# An antibody Fv against an MbcA/ParS/Xre antitoxin

The starting design was an antibody Fv whose light chain lay against a largely helical, aromatic surface of the target, with heavy-chain loops reaching an adjoining acidic loop. The target was an MbcA/ParS/Xre antitoxin family protein from an unclassified Marinifilum, possibly just one domain of it. All structures and effects on binding were computed, and none was measured.

Target: MKQDENKTIDDPTPEDLLVKGVELFGSKVKFDHWMNCPNSFLGEIKPYYLMFESGGIKKIYDELIRLEYGVFR

Starting design: VH: DVQLQESGPSLVKPSQTLSLTCSVTGDSISNEFWSWIRKFPGNRLEYMGYVKSEGKKYYNPSLKSRISITRDTSKNQYYLDLNSVTTEDTATYYCANELGVYWGQGTLVTVSA VL: DIVLTQSPATLSVTPGNSVSLSCRASQSVLRFGHWYQQKSHESPRLLIKATFLLNSGIPSRFSGSGSGTDFTLSINSVETEDFGMYFCQQTLTSPYTFGGGTKLEIK

In silico complex, binder last:
């Protein structure tokens, strides 16, 4: 019932994105695909574009957290 | 625009501590991960580590416990301390943000007796 | 550590011709591969991010392709200001690592 690894990171790194993405999608390949697809919750751009913007990694990480809780739009 | 500038000594004796400062303008250092990278003679680049916020740091294991990267948000500066240097630490030292969008001009540090 | 191997080590080209520079990773870096240019007496300059994204202010003759274990920097119609060193980098897994470089020189 309760998951042992339910935490949120305030200052995520690219490696934190990888760990969370693989947990959520089940593989690096699926995480890479998600990172390479335009995302309506991130302004209809690919998450790979956001990585290099100030605060962009945090926005991507927060979206992964939102998906983990099953909240979709 | 974000700008970075390294400062510090150009010559350090073996066994001493190499201390460098990176001064950042155009953005607050609390908004990014800030890193140190060095380039050895012969064009080999090494990523030394980064700091973001208090308690969020990374150091390359190759530097073991010799390295410390700290920051001072009131001065908008971050720092490199590399202990117990040898001639093998002679390199050009760069400050940069984590993903390499912004770089300083680099500073050559020579370690010799 | 992820080892990045660049080839060729040196590439001689006549201005106006096109070239491709290769980076091979010892394990997949997905699209967390990047390309830098470094000219004499300058700092590295980010050209291509995430294997395919052109960095702001970089001429469109530069492009990137590939992912995983093999990614490529292409320069269409090389100009005289393009000569210098080129490095690939991975930022998927710590420690971040760089390739050994490719020197682009005039033929």
């Amino acid at each position: 019932m309760k998951q042992d690894e339910n935490k949120t990171i305030d200052d995520p790194t690219p490696e934190d994105l990888l760990v969370k993405g693989v947990e959520l999608f089940g593989s690096k390949v699926k995480f890479d695909h998600w990172m390479n697809c335009p995302n309506s919750f991130l302004g209809e751009i690919k998450p790979y574009y956001l990585m290099f913007e100030s605060g962009g990694i945090k926005k991507i990480y927060d979206e992964l957290i939102r998906l983990e809780y099953g909240v979709f739009r | 625009d974000v700008q970075l500038q390294e400062s510090g000594p150009s010559l350090v004796k073996p066994s001493q501590t190499l201390s460098l400062t990176c001064s950042v303008t155009g953005d607050s250092i609390s908004n990014e991960f800030w890193s140190w990278i060095r380039k050895f003679p012969g064009n080999r680049l090494e990523y030394m580590g980064y700091v973001k916020s208090e308690g969020k740091k990374y150091y390359n294991p190759s530097l073991k416990s010799r390295i410390s990267i700290t920051r001072d948000t009131s001065k908008n500066q971050y720092y490199l301390d590399l202990n117990s240097v040898t001639t093998e630490d002679t390199a050009t030292y760069y400050c940069a943000n984590e993903l390499g969008v912004y770089w300083g001009q680099g500073t050559l540090v020579t370690v010799s007796a | 550590d992820i080892v990045l191997t660049q080839s060729p080590a040196t590439l001689s080209v006549t201005p106006g011709n096109s070239v491709s520079l290769s980076c091979r990773a010892s394990q997949s870096v997905l699209r967390f591969g990047h390309w830098y240019q470094q000219k004499s007496h300058e700092s590295p300059r980010l050209l291509i991010k995430a294997t395919f994204l052109l960095n702001s202010g970089i001429p469109s003759r530069f492009s990137g392709s590939g992912s995983g274990t093999d990614f490529t920097l292409s320069i269409n119609s090389v100009e005289t200001e393009d000569f210098g060193m080129y490095f690939c980098q991975q930022t998927l897994t710590s420690p971040y690592t760089f390739g050994g470089g490719t020197k682009l020189e005039i033929k």

Numbering runs sequentially along each chain, without an antibody scheme. Heavy-chain Phe33, Lys52 and Lys56 gathered around target Asp11. Light-chain Phe32 lay among target Pro14, Phe31, Tyr48 and Met51, and CDR-L2 also covered Tyr48. Both chains met target Phe52, the heavy chain through Leu99 and Val101.

## The loops around target Tyr48 and Asp11

For heavy-chain F33W/light-chain R31Y, predicted affinity was severely compromised. Phe33 had rested against target Asp11, Pro12 and Thr13, and Arg31 against target Asn36 and Tyr48. The variant could not be placed reliably, so neither new ring could be singled out as the cause.

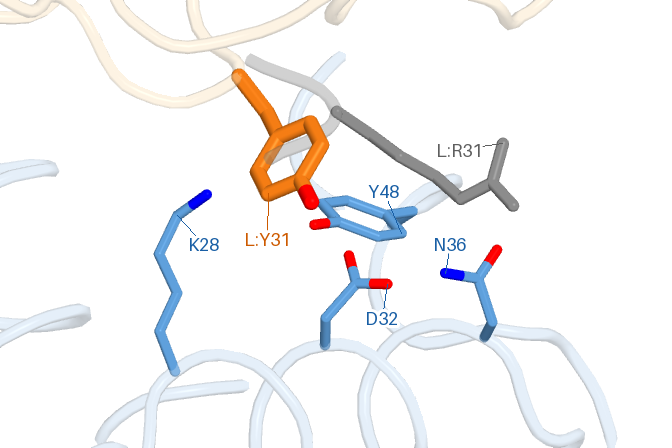
Light-chain R31Y near target Asp32, Asn36 and Tyr48, with the old side chain gray, the new one orange and target residues blue. In every panel, a dashed line is a polar contact in that particular model; the text counts only contacts that most of the models share.

Light-chain L53I improved predicted binding greatly and was carried forward. Like the leucine, the isoleucine lay against target Tyr48 and Tyr49, so the contacts did not explain the gain. Branching nearer the backbone may have fitted those rings better or steadied CDR-L2.

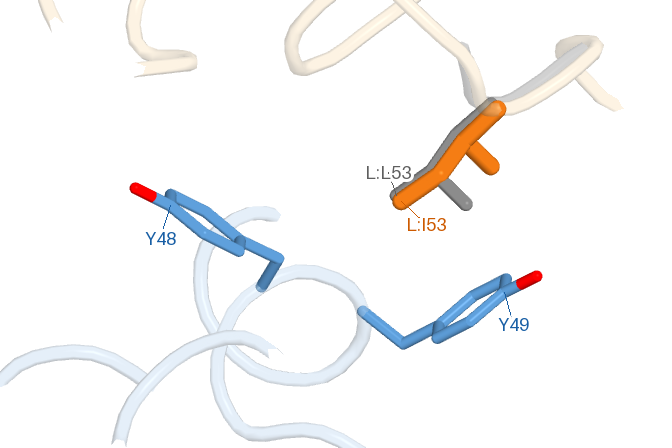
Light-chain L53I beside target Tyr48 and Tyr49.

Heavy-chain F33Y/light-chain R31P made the modelled binder far less sticky, with no dependable pose. In the best design so far, Phe33 touched target Asp11 and Thr13, while Arg31 now formed a salt bridge with target Asp32 and hydrogen-bonded through its backbone to Tyr48. Proline cannot supply that charge and constrains the backbone, though the tyrosine may have contributed too.

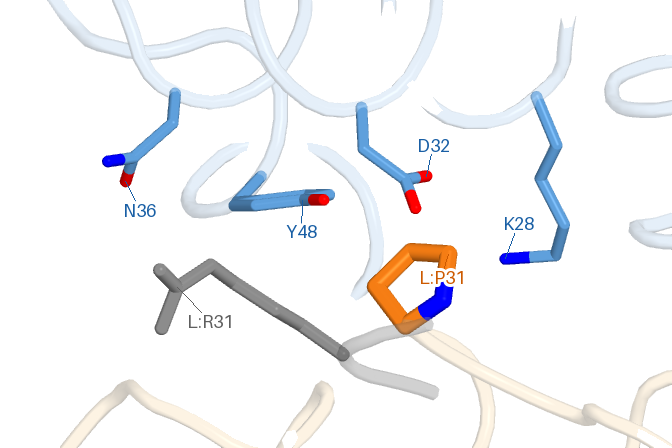
Light-chain R31P near target Asp32, Asn36 and Tyr48.

With heavy-chain S30T/L99M and light-chain F52Y, predicted binding came out stronger, and all three edits were kept. Position 30 made no lasting contact with either side chain. Met99 retained target Phe52 and exchanged Met51 for Ile57. Light-chain Tyr52 hydrogen-bonded to target Asn36 and Lys46, where phenylalanine had only leaned on Lys46, Tyr48 and Tyr49. Either the flexible methionine or the new hydroxyl could have helped.

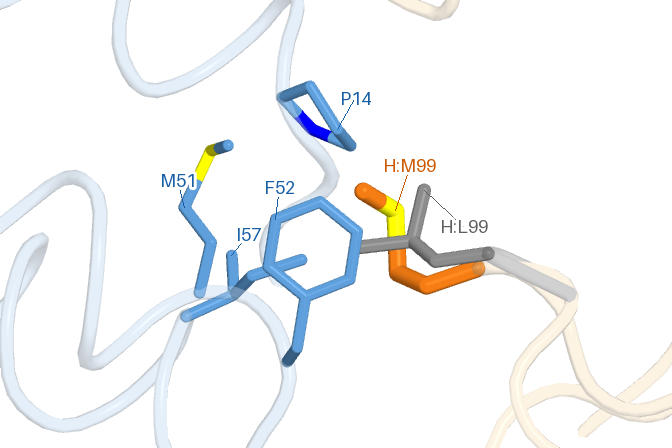
Heavy-chain L99M among target Met51, Phe52 and Ile57.

## The light-chain face

The prediction for heavy-chain G55D/light-chain F32Y was a loss of binding. Tyr32 kept the phenylalanine's partners and added a hydrogen bond to the backbone of target Pro14. Heavy-chain position 55 stayed clear of the target. A hydroxyl in a hydrophobic pocket may have cost more than its bond repaid, or the aspartate may have disturbed CDR-H2.

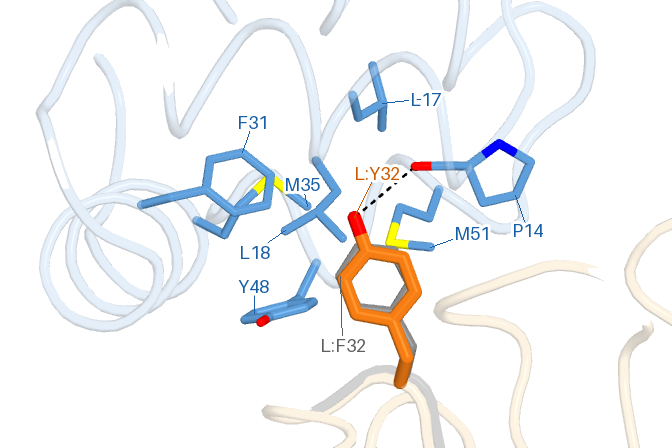
Light-chain F32Y among target Pro14, Phe31, Tyr48 and Met51.

Predicted affinity fell sharply with light-chain K49Y. This framework lysine had lain against target Phe52. Tyrosine kept that contact, touched target Tyr49 and hydrogen-bonded to its backbone. However, heavy-chain Met99 lost target Ile57 and light-chain Thr93 lost target Glu15, suggesting that the ring gained locally by shifting the wider interface.

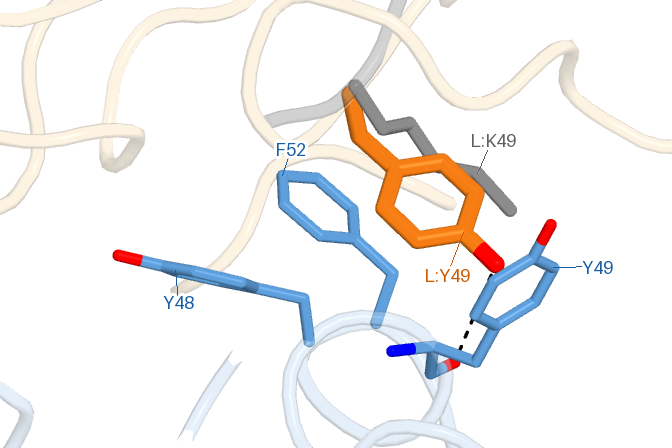
Light-chain K49Y beside target Tyr49 and Phe52.

Light-chain L30I/Y96L worsened computed binding greatly. Leu30 had sat against target Phe31 and Asp32, and Tyr96 had grazed target Thr13 and Pro14. The variant docked differently, with Ile30 at target Asp62 and Ile65, and Leu96 at Val71 and Phe72. One or both original side chains probably helped to hold the earlier arrangement.

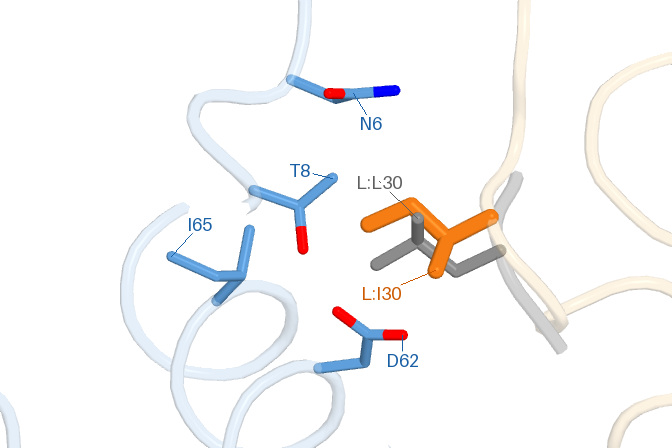
Light-chain L30I near target Asp62 and Ile65, with the old binder superposed on the variant's pose.

## The heavy chain at the acidic loop

Heavy-chain K52Y left the binder far less sticky in the prediction. Lys52 had lain along target Asp11 and formed a salt bridge with it, and the variant found no trustworthy placement. A bulky, neutral ring was presumably a poor substitute for a flexible cation beside that carboxylate.

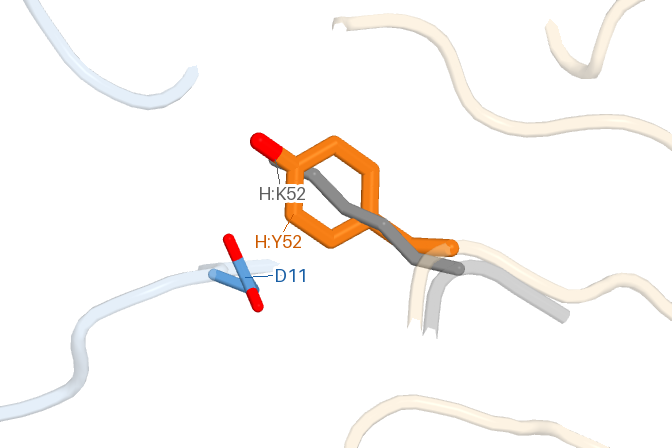
Heavy-chain K52Y near target Asp11, with the variant superposed on the earlier design's pose.

With heavy-chain Y50T/light-chain S94N, predicted binding was about equal to that of the best design so far, and neither edit was kept. Threonine gave up a glancing contact with target Thr13, while asparagine brushed target Glu15 as serine had. Nearby, the heavy chain gained hydrogen bonds to target Asp11, Pro12 and Ser54 but lost some packing at Asp11 and Thr13, changes that may have cancelled.

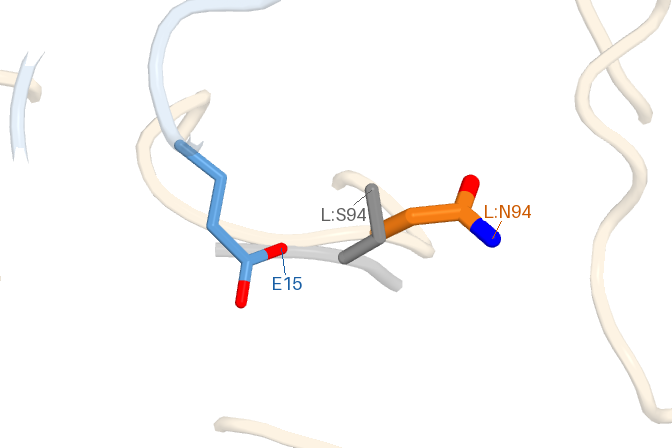
Light-chain S94N beside target Glu15.

The computed verdict on heavy-chain F33W/K56S was a large loss. Tryptophan added target Pro12 to the phenylalanine's partners, while serine gave up the lysine's contact with target Asp11. New hydrogen bonds appeared at target Asp11 and Ser54, but heavy-chain Met99 lost target Ile57 and light-chain Phe32 lost target Phe31. The larger ring may have displaced the hydrophobic contacts, although removing a positive charge near the acidic loop could also have mattered.

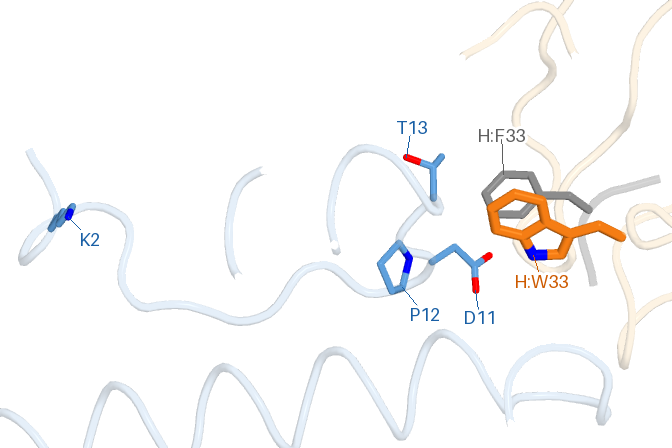
Heavy-chain F33W against target Asp11, Pro12 and Thr13.

## The light-chain CDRs

For light-chain R31I/Y52V/T91E, expected affinity was badly compromised, and the complex was too uncertain to interpret. Isoleucine and valine lack the groups that had linked Arg31 to target Asp32 and Tyr52 to target Asn36 and Lys46. Glutamate also put a charge where Thr91 had skimmed target Pro14. Any of these could have been responsible.

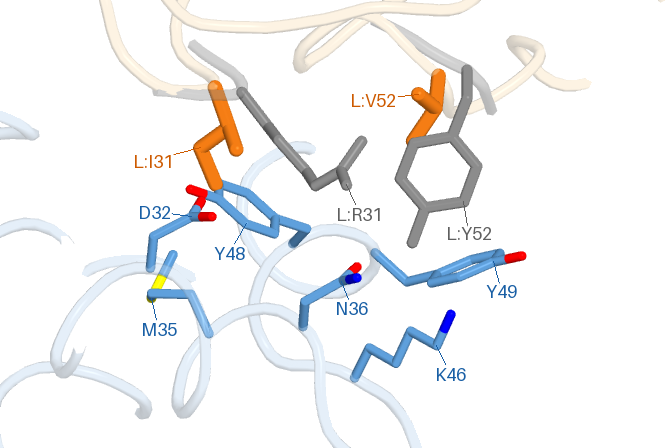
Light-chain R31I/Y52V near target Asp32, Asn36, Lys46 and Tyr48, with the variant superposed on the earlier design's pose.

Light-chain F32I/L92N/Y96D greatly weakened predicted binding and gave no credible pose. The edits removed the ring from the target's Pro14–Phe31–Tyr48–Met51 pocket, made the contact with target Leu18 polar, and placed a charge near target Thr13 and Pro14. Loss of hydrophobic surface was a likely cause, though it could not be assigned to one position.

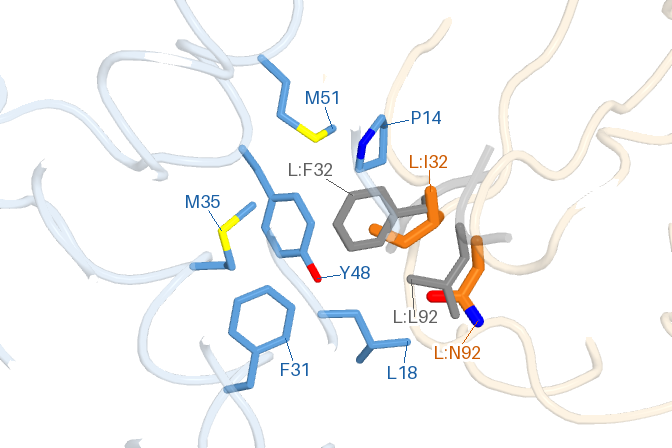
Light-chain F32I/L92N near target Pro14, Leu18, Phe31 and Tyr48, with the variant superposed on the earlier design's pose.

## CDR-H2 and the neighbouring loops

Heavy-chain Y58F made the modelled binder neither more nor less sticky and was not retained. Neither ring engaged the target steadily, so the hydroxyl seemed dispensable. Heavy-chain Ser53 gained a hydrogen bond to target Asp11, and Lys56 a salt bridge to target Asp16, without evident benefit.

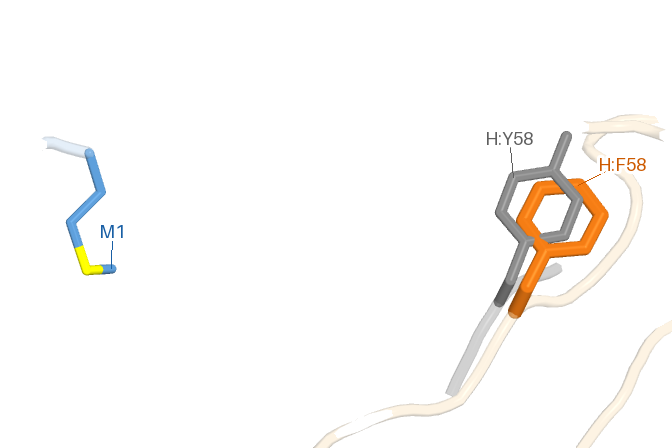
Heavy-chain Y58F, with target Met1 drawn.

With heavy-chain N31S/E54N, predicted binding came out stronger, and both edits were carried forward. Position 31 still only grazed target Ser54. Glu54 had made no steady contact, whereas Asn54 hydrogen-bonded to target Asp10 and Asp11. Heavy-chain Lys52 and Ser53 also gained hydrogen bonds to Asp11 and Glu32 settled against target Ser54, while Phe33 released target Thr13 and Lys56 released Asp11. Replacing an acid with a neutral donor beside two aspartates was the likelier explanation, but it was not tested alone.

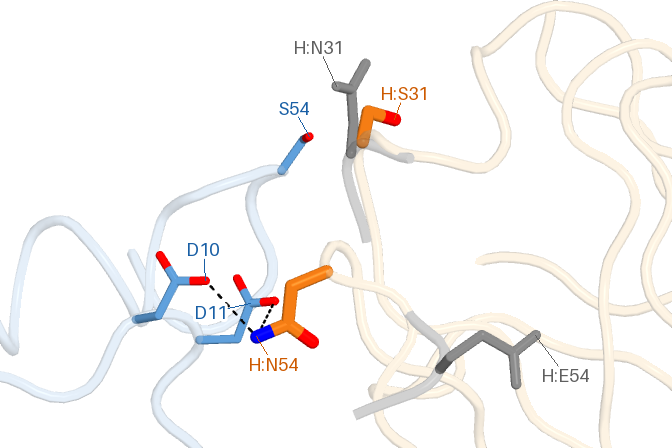
Heavy-chain N31S/E54N near target Asp10, Asp11 and Ser54, with the old binder superposed on the variant's pose.

Heavy-chain Y50W was predicted to lose affinity. Tryptophan pressed against target Thr13, which tyrosine had merely brushed, and light-chain Leu30 picked up target Lys28. But heavy-chain Asn54 lost its bond to target Asp10 and its packing against Asp11, and light-chain Leu46 lost target Phe52. Since threonine had been tolerated here in an earlier pair, extra bulk seemed the likely problem.

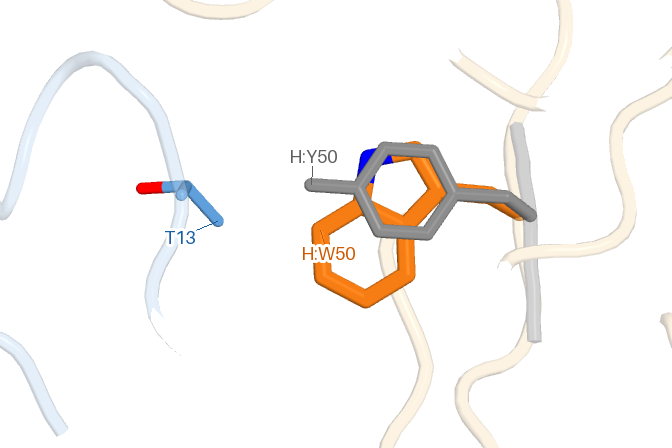
Heavy-chain Y50W beside target Thr13.

Computed affinity declined with light-chain F32S. Where phenylalanine had reached target Pro14, Phe31, Tyr48 and Met51, serine only just reached Tyr48. New contacts from light-chain Leu30 and Arg31 and heavy-chain Phe33 evidently did not make up for the vacated pocket. This single edit gave the clearest evidence for the ring's value.

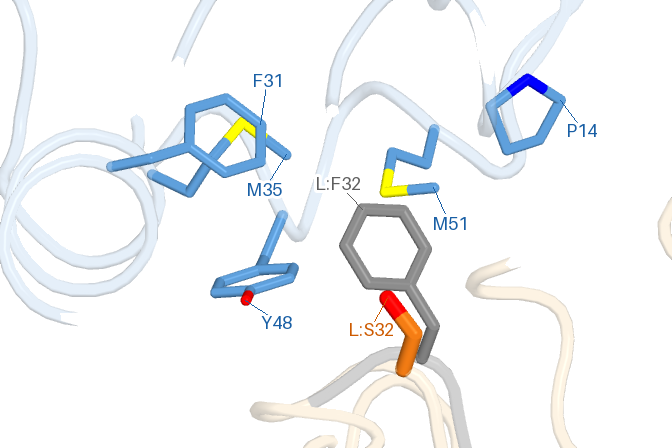
Light-chain F32S among target Pro14, Phe31, Tyr48 and Met51.

Predicted binding held about level with heavy-chain E32Q, which was not adopted. Glutamine touched target Ser54 more lightly than glutamate had, suggesting that neither the charge nor the closer contact counted for much.

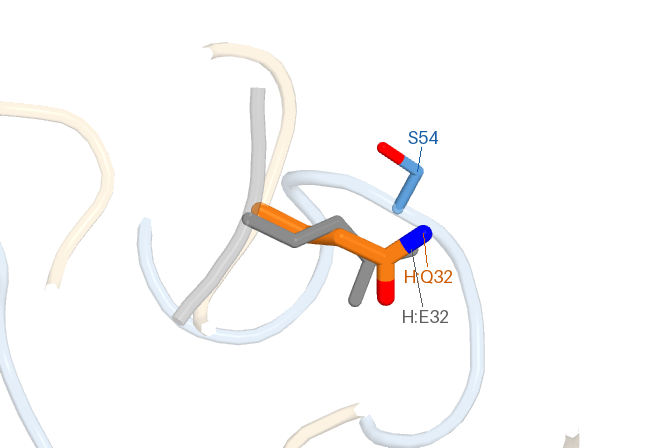
Heavy-chain E32Q beside target Ser54.

Light-chain R31K left the binder about as sticky in the model, and arginine stayed. Lysine reproduced the salt bridge to target Asp32, the contacts with Asn36 and Tyr48, and the backbone hydrogen bond to Tyr48. Heavy-chain Ser31 also gained a backbone bond to target Ser54. A long, positive side chain seemed sufficient here.

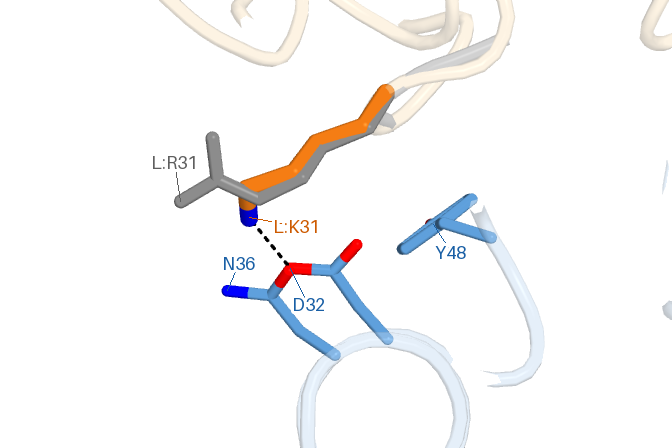
Light-chain R31K beside target Asp32, Asn36 and Tyr48.

## The interface as a whole

The best design overall carried heavy-chain S30T/N31S/E54N/L99M and light-chain F52Y/L53I. It was predicted to bind far better than the start, through a confidently modelled interface.

Final design: VH: DVQLQESGPSLVKPSQTLSLTCSVTGDSITSEFWSWIRKFPGNRLEYMGYVKSNGKKYYNPSLKSRISITRDTSKNQYYLDLNSVTTEDTATYYCANEMGVYWGQGTLVTVSA VL: DIVLTQSPATLSVTPGNSVSLSCRASQSVLRFGHWYQQKSHESPRLLIKATYILNSGIPSRFSGSGSGTDFTLSINSVETEDFGMYFCQQTLTSPYTFGGGTKLEIK

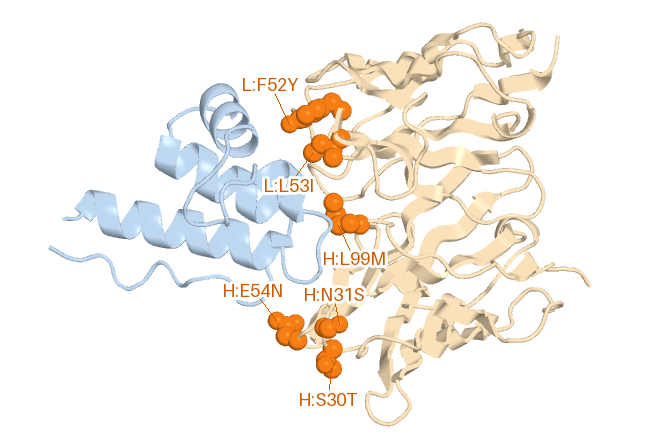
The final complex, with the target pale blue, the binder pale orange and side chains that differ from the start as orange spheres.

On the target's aromatic face, the predictions favored phenylalanine at light-chain 32, isoleucine at 53 against target Tyr48 and Tyr49, and arginine or lysine at 31 opposite target Asp32. Light-chain Tyr52, bonding to target Asn36 and Lys46, and heavy-chain Met99, against target Phe52 and Ile57, were favored as part of a group of edits. At target Asp10 and Asp11, the predictions favored lysine at heavy-chain 52 and, with less certainty, a neutral hydrogen-bond donor at 54.

They argued against larger rings at heavy-chain 50 and 52, at light-chain 49 and possibly at heavy-chain 33, and against emptying the pocket at light-chain 32. An extra local contact was often no advantage when contacts elsewhere gave way, so the predictions favored side chains that let the binder hold the acidic loop and the aromatic face together.